Review of a minibinder against heterodisulfide reductase subunit B

The starting design is a 64-residue minibinder that rests a helix, three strands and adjoining loops against heterodisulfide reductase subunit B from Aquifex aeolicus. All structures and effects described here come from computational prediction, not from measurement.

The target sequence, possibly one domain of the protein: MAHKSKSPYLMYPEKEPFPILNKHSHYDHLFEEMYELEEKGEILVFRITEEYRPKYVYTRTGRIKVIPTNKLWHHKSCGQCGNIPGYPASIFWFMNKFGLDYLNEPHQTSCTAWNYHGSGTSNPVALAAVWLRNMHQAWKTGYYPLIHCGTSFGSYKETREQLIFNKELREAVKPILKKLGRLTEDGRIVIPQEIVHYSEWVHAMRDGNSRPLRKRKESPKE

The starting design: MSEERLRRLVERVKSIMRKEAADDPNAKVKAEVYEDEDGRPVLVAVIIYSNGRRRVFYFLLPPD

Backbone model:
């Protein structure tokens, strides 16, 4: 049977691309831009400090990634991953076994189903608002977000990149977050320094480096 | 990463850290490039509060 449907749930206008999401980011400048926004007071960076007992690992591209290993806010992600009771429970059992401090915090929302939004049907402002709402909630608890779902992890990384490089998106989301009480007292959105997946946490716990770093040898003055 | 690009990042990090330590006007802020065993750089910032407490922060750098 041939089925022709016009989904009423399409998020993208047929006549216009969503210009907020069509801009290419300069990913290799992500941290520079993030630090500039932080310095200007446009964002609050939820930073990994020593209280999270950080270790460092390397990405596929060879950069250092700082991974919090303790005092973690477990994000249960979407209904599929969060509703499989063995998955969150096994993570909590593992954390309890090692005497780790973590928060199974009930005031989080779903990340919204990535597969649904990944089909190109999501409002990018609404998507960003939901993810920022969750990051703000984690920040309020003081526990650093740890994400167990790969789809949520990918979505948060992309959303952070878009928020850093797209001022229009940042400005569009702020009125929504203000109504939700999810801006800082001085009106900033909360951006985590790193988006951390459970597998990265396991890697850091097993093989992460906590050895003292050495000062780089001074270059000749020019 | 060019030396000028790195120098700008260091100054920005110092500015961020001074704001983090704003409640203690006598706090000292340092930011320097450190390396791991393989020579990979990371920017390390330290706040030394007037009471002697130290807080260490890692600022990620883009790859070379």
């Amino acid at each position: 049977m041939a089925h022709k449907s016009k989904s009423p749930y399409l998020m993208y206008p047929e006549k216009e691309p969503f210009p907020i999401l069509n801009k290419h980011s300069h990913y290799d400048h992500l941290f520079e831009e993030m630090y500039e926004l932080e310095e200007k007071g446009e964002i609050l960076v939820f930073r990994i400090t020593e209280e999270y007992r950080p270790k460092y690992v390397y990405t596929r591209t060879g950069r250092i990634k700082v991974i919090p290993t303790n005092k973690l806010w477990h994000h249960k992600s979407c209904g599929q991953c969060g509703n499989i009771p063995g998955y969150p429970a096994s993570i909590f059992w593992f954390m309890n076994k090692f005497g780790l401090d973590y928060l199974n915090e009930p005031h989080q929302t779903s990340c919204t189903a990535w597969n649904y939004h990944g089909s190109g049907t999501s409002n990018p402002v609404a998507l960003a608002a939901v993810w920022l709402r969750n990051m703000h909630q984690a920040w309020k608890t003081g526990y650093y977000p740890l994400i167990h779902c790969g789809t949520s992890f990918g979505s948060y990384k992309e959303t952070r990149e878009q928020l850093i490089f797209n001022k229009e998106l940042r400005e569009a989301v702020k009125p929504i977050l203000k109504k939700l009480g999810r801006l800082t007292e001085d009106g900033r959105i909360v951006i985590p320094q790193e988006i951390v997946h459970y597998s990265e946490w396991v890697h850091a716990m097993r093989d992460g480096n906590s050895r003292p770093l050495r000062k780089r040898k001074e270059s000749p003055k020019e | 990463m060019s030396e000028e690009r790195l120098r700008r990042l260091v100054e920005r990090v110092k500015s961020i850290m001074r704001k983090e330590a704003a409640d203690d006007p006598n706090a000292k802020v340092k930011a320097e490039v450190y390396e791991d065993e393989d020579g990979r750089p990371v920017l390390v910032a330290v706040i030394i509060y007037s009471n002697g407490r130290r807080r260490v922060f890692y600022f990620l750098l883009p790859p070379d």

The binder's helix lies along the target helix bearing Glu32, Tyr35 and Glu39. Its first strand pairs with the target backbone at Arg214 and Arg216, and its second covers target Ile64. The third strand and the loop after it reach target Phe31, Tyr35, Arg47, Glu50 and Val66. Every change is made in the binder, and each mutant is compared with its parent, the best design up to that point.

The first mutant is Tyr34Arg + Val56Leu + Phe57Leu. In the parent, Tyr34 lies along target Leu213, Arg214 and Lys215, Val56 meets target Glu50, and Phe57 covers target Arg47 and Thr49. The mutant is predicted to bind far less strongly than the parent. It cannot be placed reliably on the target. Losing the aromatic rings may remove important packing, though no single change can be blamed.

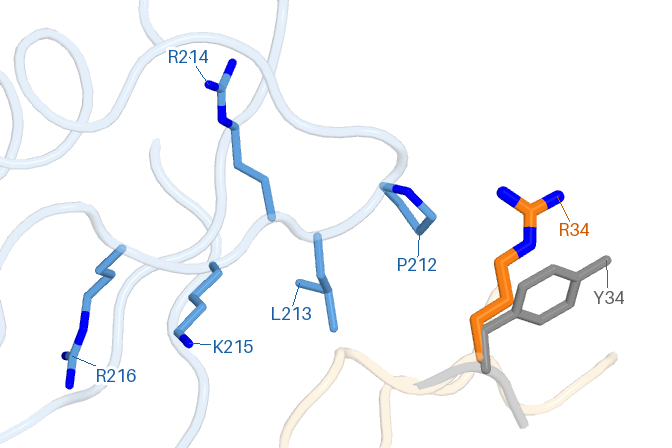
Tyr34Arg beside target Leu213, Arg214 and Lys215, with the old side chain gray, the new one orange and target residues blue. Throughout, dashed lines are the polar contacts of just the one model drawn; only those that persist from model to model count as bonds in the text.

Glu32Asp + Phe57Asp + Phe59Gln alters the binder's salt bridge to target Lys215 and the rings lying against target Tyr35, Arg47 and Thr49. The combination appears highly detrimental to predicted binding. No dependable bound arrangement emerges, plausibly because small polar groups cannot replace broad nonpolar faces.

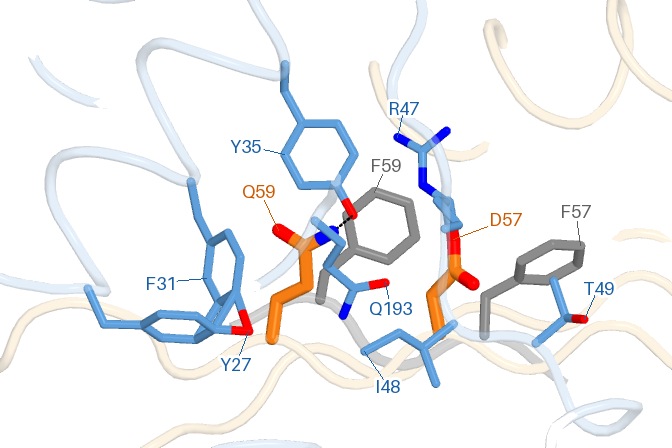
Phe59Gln and Phe57Asp near target Tyr35, Arg47 and Thr49.

Next is Arg5Lys + Arg40Gln + Leu60Pro. Arg5 pairs with target Glu32 and bonds to the backbone of target Asp28, while Arg40 contacts target Tyr58, Gly62 and Ile64. Leu60 rests on target Phe31 and Glu194, its backbone hydrogen-bonded to target Tyr35. As modelled, this mutant associates more readily and becomes the parent. Lys5 keeps the salt bridge, Gln40 stays against target Tyr58 and Ile64, and Pro60 meets target Phe31 and Gln193 with the backbone bond intact. Binder Asp36 and Asp38 gain salt bridges to target Arg211. Proline may hold the loop in its bound shape, but this mutant does not separate the changes.

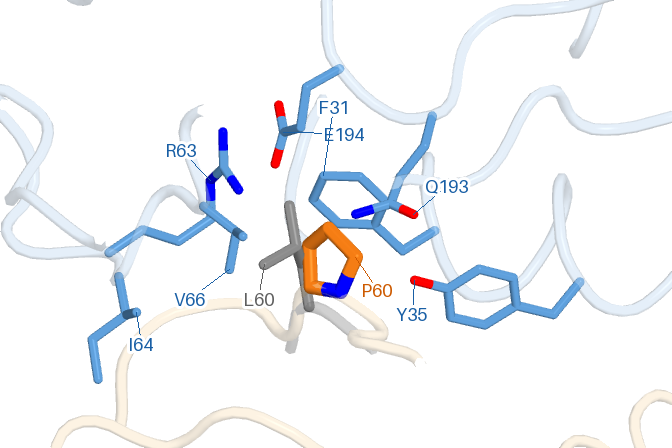
Leu60Pro among target Phe31, Tyr35, Gln193 and Glu194.

Gln40Met replaces the glutamine lying against target Tyr58 and Ile64. It would seem to leave predicted affinity lower. Methionine keeps those neighbours and adds target Gly62, so the contacts do not explain the decline.

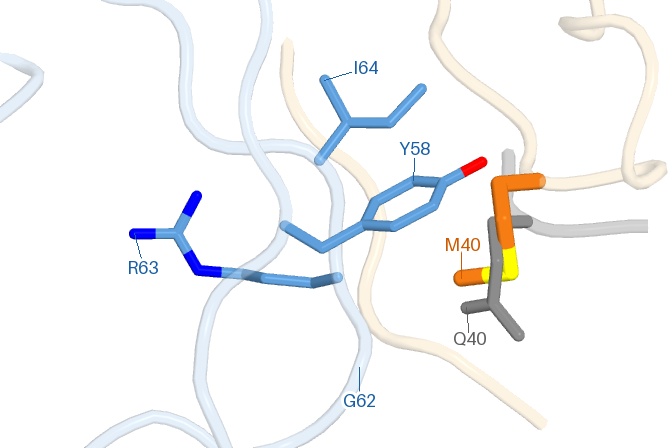
Gln40Met beside target Tyr58, Gly62 and Ile64.

Ile16Thr + Phe57Arg + Phe59Lys changes an isoleucine touching target Tyr35, Glu38 and Glu39, along with the phenylalanines around target Arg47. The prediction classes it as sharply affinity-lowering. Its position on the target is uncertain. A likely cause is that nonpolar packing gives way to positive charges beside a target arginine.

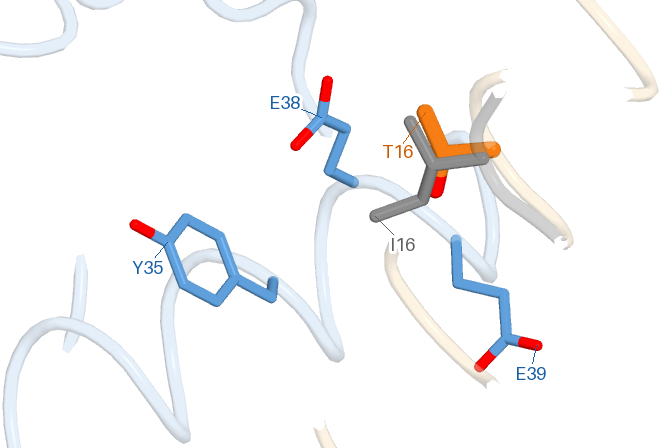
Ile16Thr, laid onto the parent's pose, near target Tyr35, Glu38 and Glu39.

Gly39Phe adds a large side chain where the binder's backbone hydrogen-bonds to target Arg216. Binding drops, according to the model. Phe39 finds no lasting partner, binder Asp36 loses its packing against target Arg211, and binder Gln40 leaves target Tyr58. Glycine probably permits a backbone shape that phenylalanine disfavors.

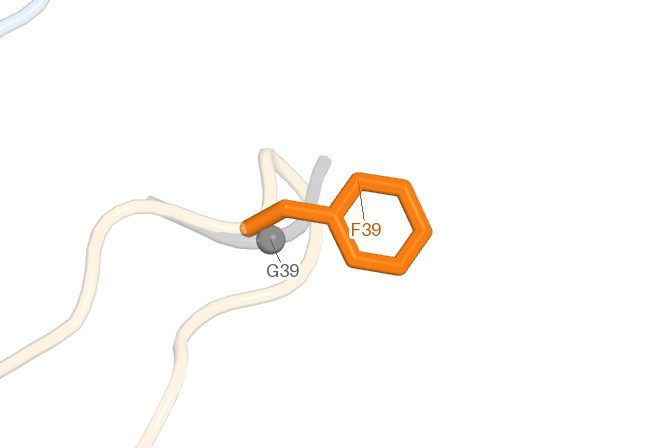
Gly39Phe, with no target residue close enough to be drawn.

In Asp38Glu + Val56Ile, the original aspartate pairs with target Arg211 and the valine only grazes target Thr49 and Glu50. This mutant is predicted to bind more strongly, and both changes carry forward. Glu38 has no stable contact, but Ile56 lies against target Glu50 and hydrogen-bonds to it through the backbone. Binder Tyr58 also gains a backbone bond to target Ile48. Isoleucine may help by adding reach while keeping the branched shape that suits a strand, although its share is not isolated.

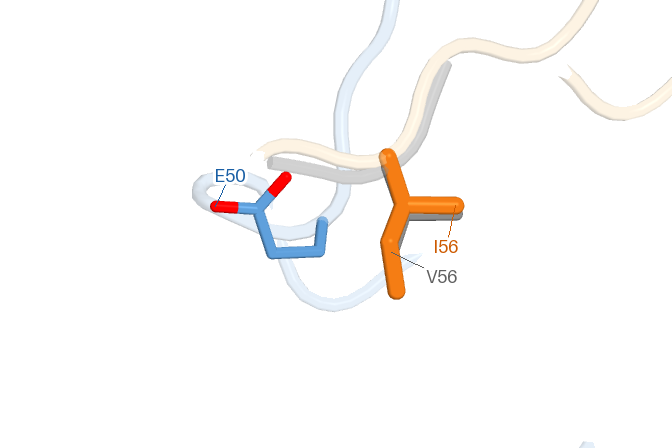
Val56Ile beside target Glu50.

Lys14Ala + Lys30Leu + Glu32Ile replaces two lysines with no regular target partner and the glutamate paired with target Lys215. It appears very harmful to modelled binding. Ala14 stays clear of the target, Leu30 brushes target Glu222, and Ile32 touches target Lys215 without a salt bridge. The missing charge pair is a reasonable suspect, though the lysine changes could also affect the binder's fold.

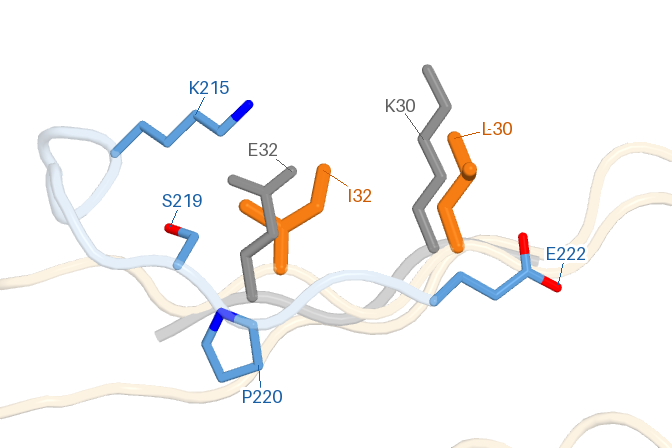
Glu32Ile and Lys30Leu near target Lys215, Pro220 and Glu222.

Leu61Met changes a loop residue in only glancing contact with target Arg63. Computed affinity comes out lower. Methionine makes the same faint contact, while binder Met1 leaves target Glu32 and binder Pro60 leaves target Glu194. The cost may therefore come indirectly, from a shifted loop.

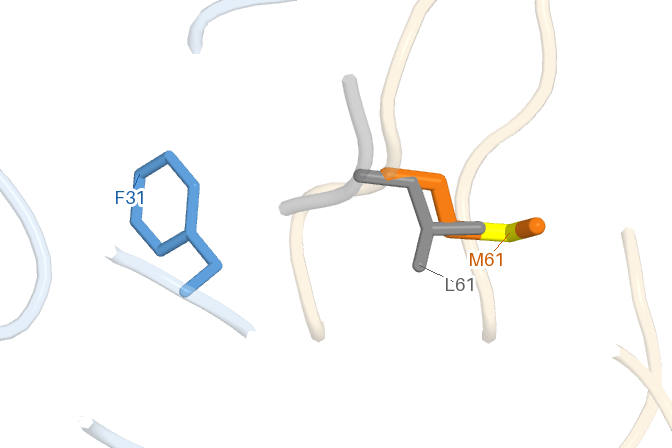
Leu61Met near target Phe31.

Pro60Leu restores the starting residue where proline now sits against target Phe31, Gln193 and Glu194. It is predicted to be strongly affinity-lowering. Leucine touches target Phe31 and Val66 and keeps the backbone bond to target Tyr35, but no longer packs against target Gln193 or Glu194. This single change shows that proline matters in this parent, probably because its compact ring both fits the site and restrains the loop.

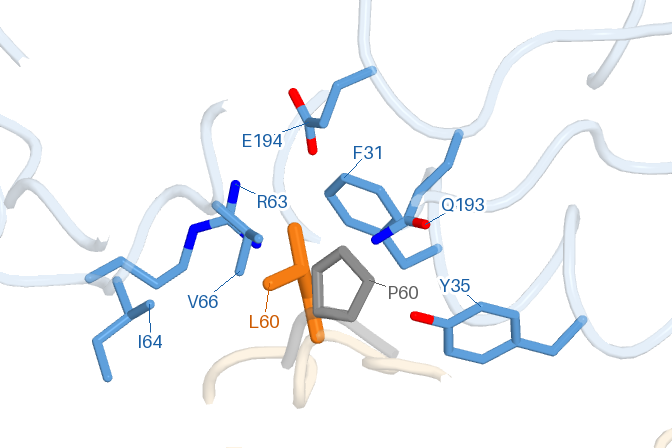
Pro60Leu among target Phe31, Tyr35, Val66 and Gln193.

Arg12Tyr + Pro60Met replaces the same proline and an arginine that spans target Tyr35 and Glu36 and pairs with target Glu39. Binding falls steeply in the model. Tyr12 hydrogen-bonds to target Glu38 but cannot form the salt bridge. Met60 meets target Phe31 and Val66, as leucine does, and lacks the bond to target Tyr35. Losing proline may be enough to explain this, so the cost of the tyrosine is unknown.

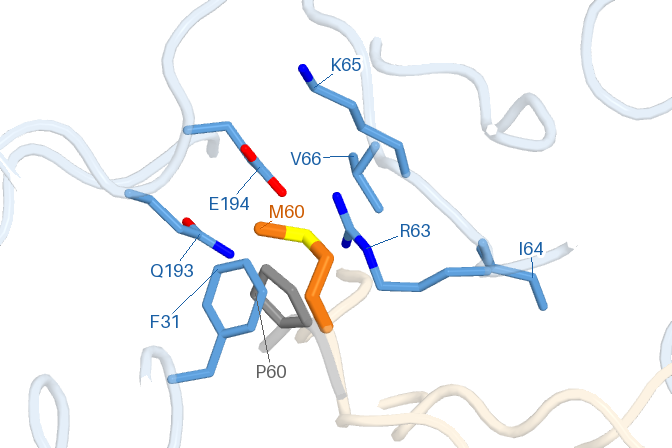
Pro60Met among target Phe31, Val66, Gln193 and Glu194.

Glu37Asp shortens a loop residue that has no persistent target contact in the parent. It appears inconsequential for predicted binding, and the parent is kept. Asp37 gains a salt bridge to target Arg214, while binder Gly39 loses its bond to target Arg216. These may offset each other, or each may be worth little.

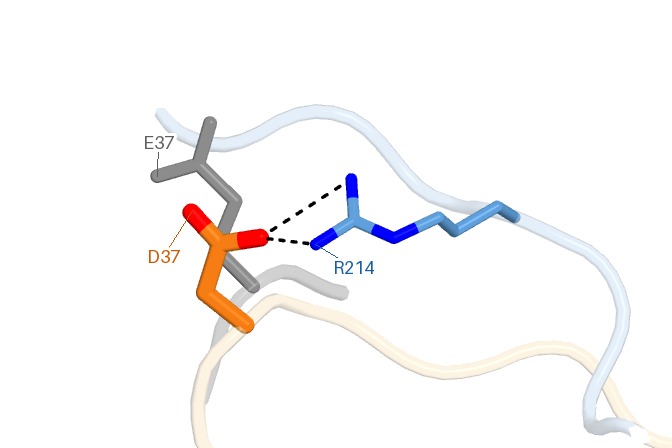
Glu37Asp beside target Arg214.

In Leu9Asn + Val33Ser + Asp64Trp, the original leucine touches target Tyr35, while the valine and aspartate hold target Arg216 by backbone pairing and a salt bridge respectively. The mutant is expected to associate far less readily. Asn9 only skims target Glu32, Ser33 keeps the valine's contacts, and Trp64 lies against target Arg216 without the charge pair. Lost nonpolar cover on the helix and the lost salt bridge could both contribute.

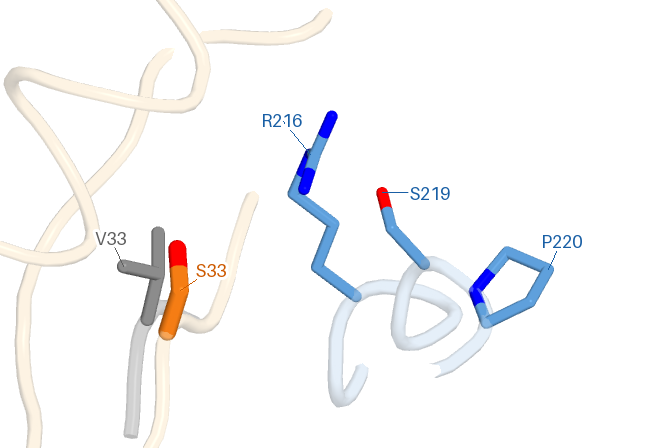
Val33Ser near target Arg216, Ser219 and Pro220.

Met1His changes the binder's first residue, which leans on target Glu32. The calculation suggests that it leaves affinity lower. Histidine has no settled contact, and binder Gly39 and Tyr58 lose backbone bonds to the target. A flexible methionine may lie along the glutamate's carbon chain more easily than a ring can.

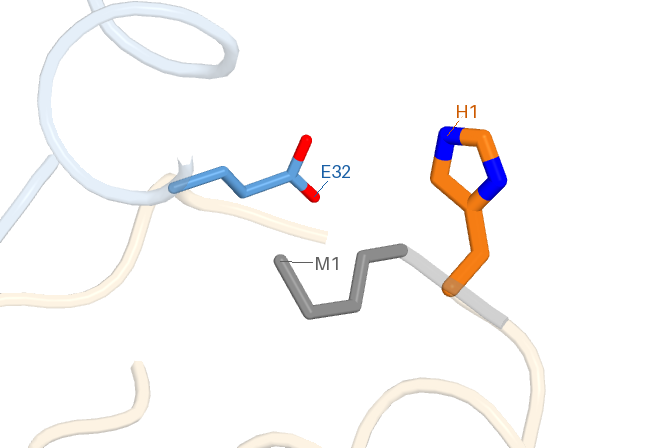
Met1His beside target Glu32.

Val33Glu + Gln40Asn + Arg55Phe changes residues that respectively pair with target Arg216, rest on target Ile64 and just reach target Glu50. The prediction marks it as heavily affinity-lowering. Glu33 adds a salt bridge to target Arg216 and Phe55 settles on target Glu50, but Asn40 slips off target Ile64 and binder Ile56 loses backbone pairing with target Glu50. The new contacts may not make up for poorer seating of the strands.

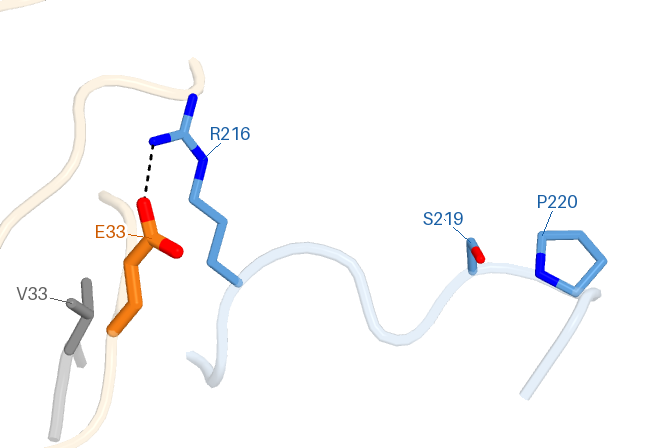
Val33Glu near target Arg216, Ser219 and Pro220.

Glu32Asp + Tyr58Asp shortens the partner of target Lys215 and replaces a tyrosine that covers target Thr49, Pro54 and Val66, with backbone bonds to target Ile48 and Gln193. The pair appears severely detrimental to computed binding. The model finds no trustworthy placement. A charge near target Pro54 and Val66 is probably costly, though Glu32Asp may contribute.

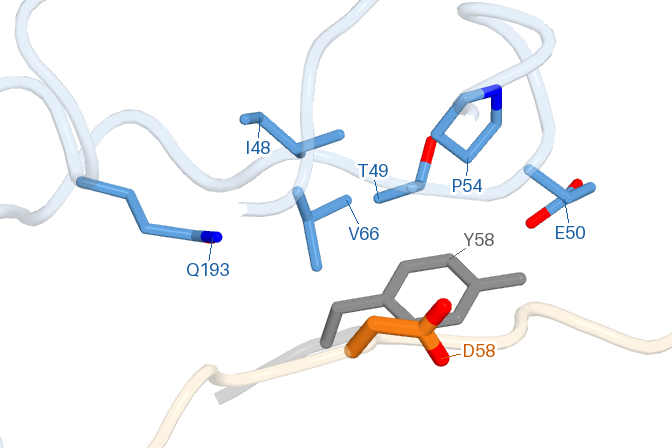
Tyr58Asp, laid onto the parent's pose, near target Thr49, Pro54 and Val66.

Ile56Val + Pro60Leu returns two positions to their starting residues, one bonded to target Glu50 and the other seated against target Phe31, Gln193 and Glu194. The modelled mutant associates much less readily than the parent. Val56 hardly reaches target Glu50, and Leu60 keeps only target Phe31 and the bond to target Tyr35. Since Pro60Leu alone brings a large loss, this says little about valine.

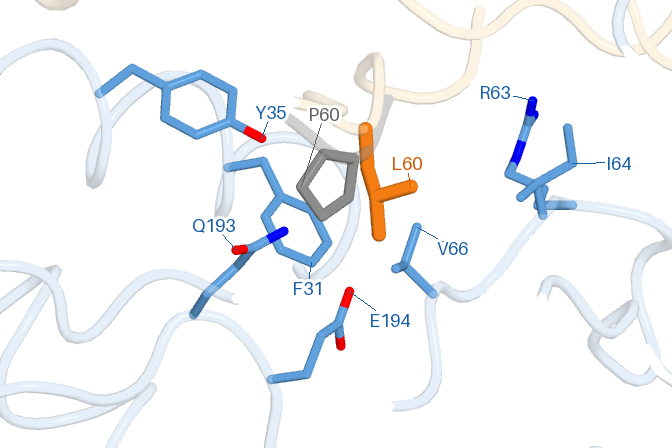
Pro60Leu near target Phe31, Tyr35, Gln193 and Glu194.

Tyr58Val replaces the binder's ring over target Thr49, Pro54 and Val66 with a small branched side chain. Binding rises, according to the model, and the change is kept. Val58 sits against target Tyr56 and Val66 and retains the backbone bond to target Gln193. Binder Pro60 gains target Val66, and binder Glu37 pairs with target Arg211. The backbone bonds to target Ile48 and Glu50 disappear, so they seem dispensable. A compact, nonpolar residue that favors strands probably lets this region settle more comfortably.

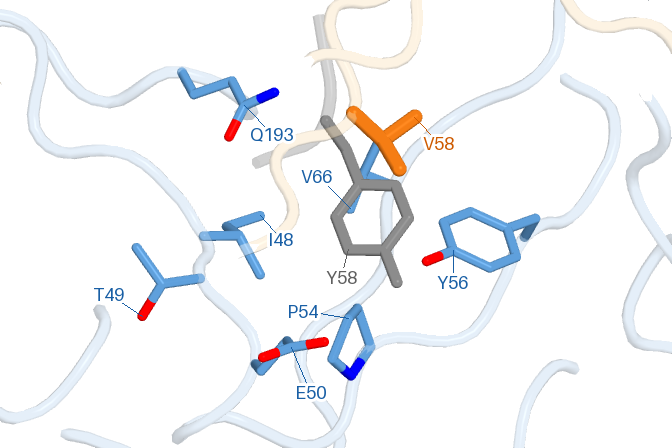
Tyr58Val among target Pro54, Tyr56, Val66 and Gln193.

The best design overall is Arg5Lys + Asp38Glu + Arg40Gln + Val56Ile + Tyr58Val + Leu60Pro. It is predicted to bind far better than the start, with a confidently modelled interface.

Its sequence: MSEEKLRRLVERVKSIMRKEAADDPNAKVKAEVYEDEEGQPVLVAVIIYSNGRRRIFVFPLPPD

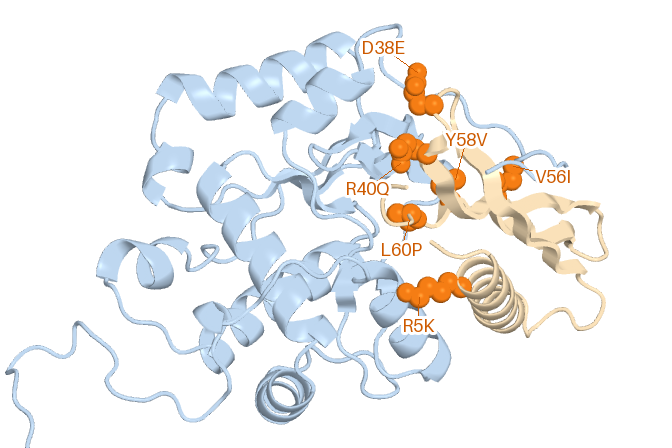
The whole final complex, with the target pale blue, the binder pale orange and side chains that differ from the start as orange spheres.

The predictions favor a binder with nonpolar packing flanked by complementary charges. Binder Lys5 and Arg12 answer target Glu32 and Glu39, with binder Met1, Leu9 and Ile16 covering the same helix. Binder Glu32, Glu35, Glu37 and Asp64 face the basic target stretch from Arg211 to Arg216, where the first strand pairs through its backbone and binder Tyr34 adds a ring. Binder Phe57 and Phe59 supply aromatic faces around target Arg47, and binder Ile56 rests on target Glu50. Support for most of these comes from modelled contacts or combined changes.

Single changes give firmer guidance on the binder: the predictions favor proline at 60, a small branched nonpolar residue at 58, glycine at 39, glutamine over methionine at 40, leucine over methionine at 61, and methionine over histidine at 1. Position 37 accepts either acid. The predictions argue against putting charged or polar side chains at positions 57 to 59, giving up the proline, or assuming that an extra contact means higher predicted affinity.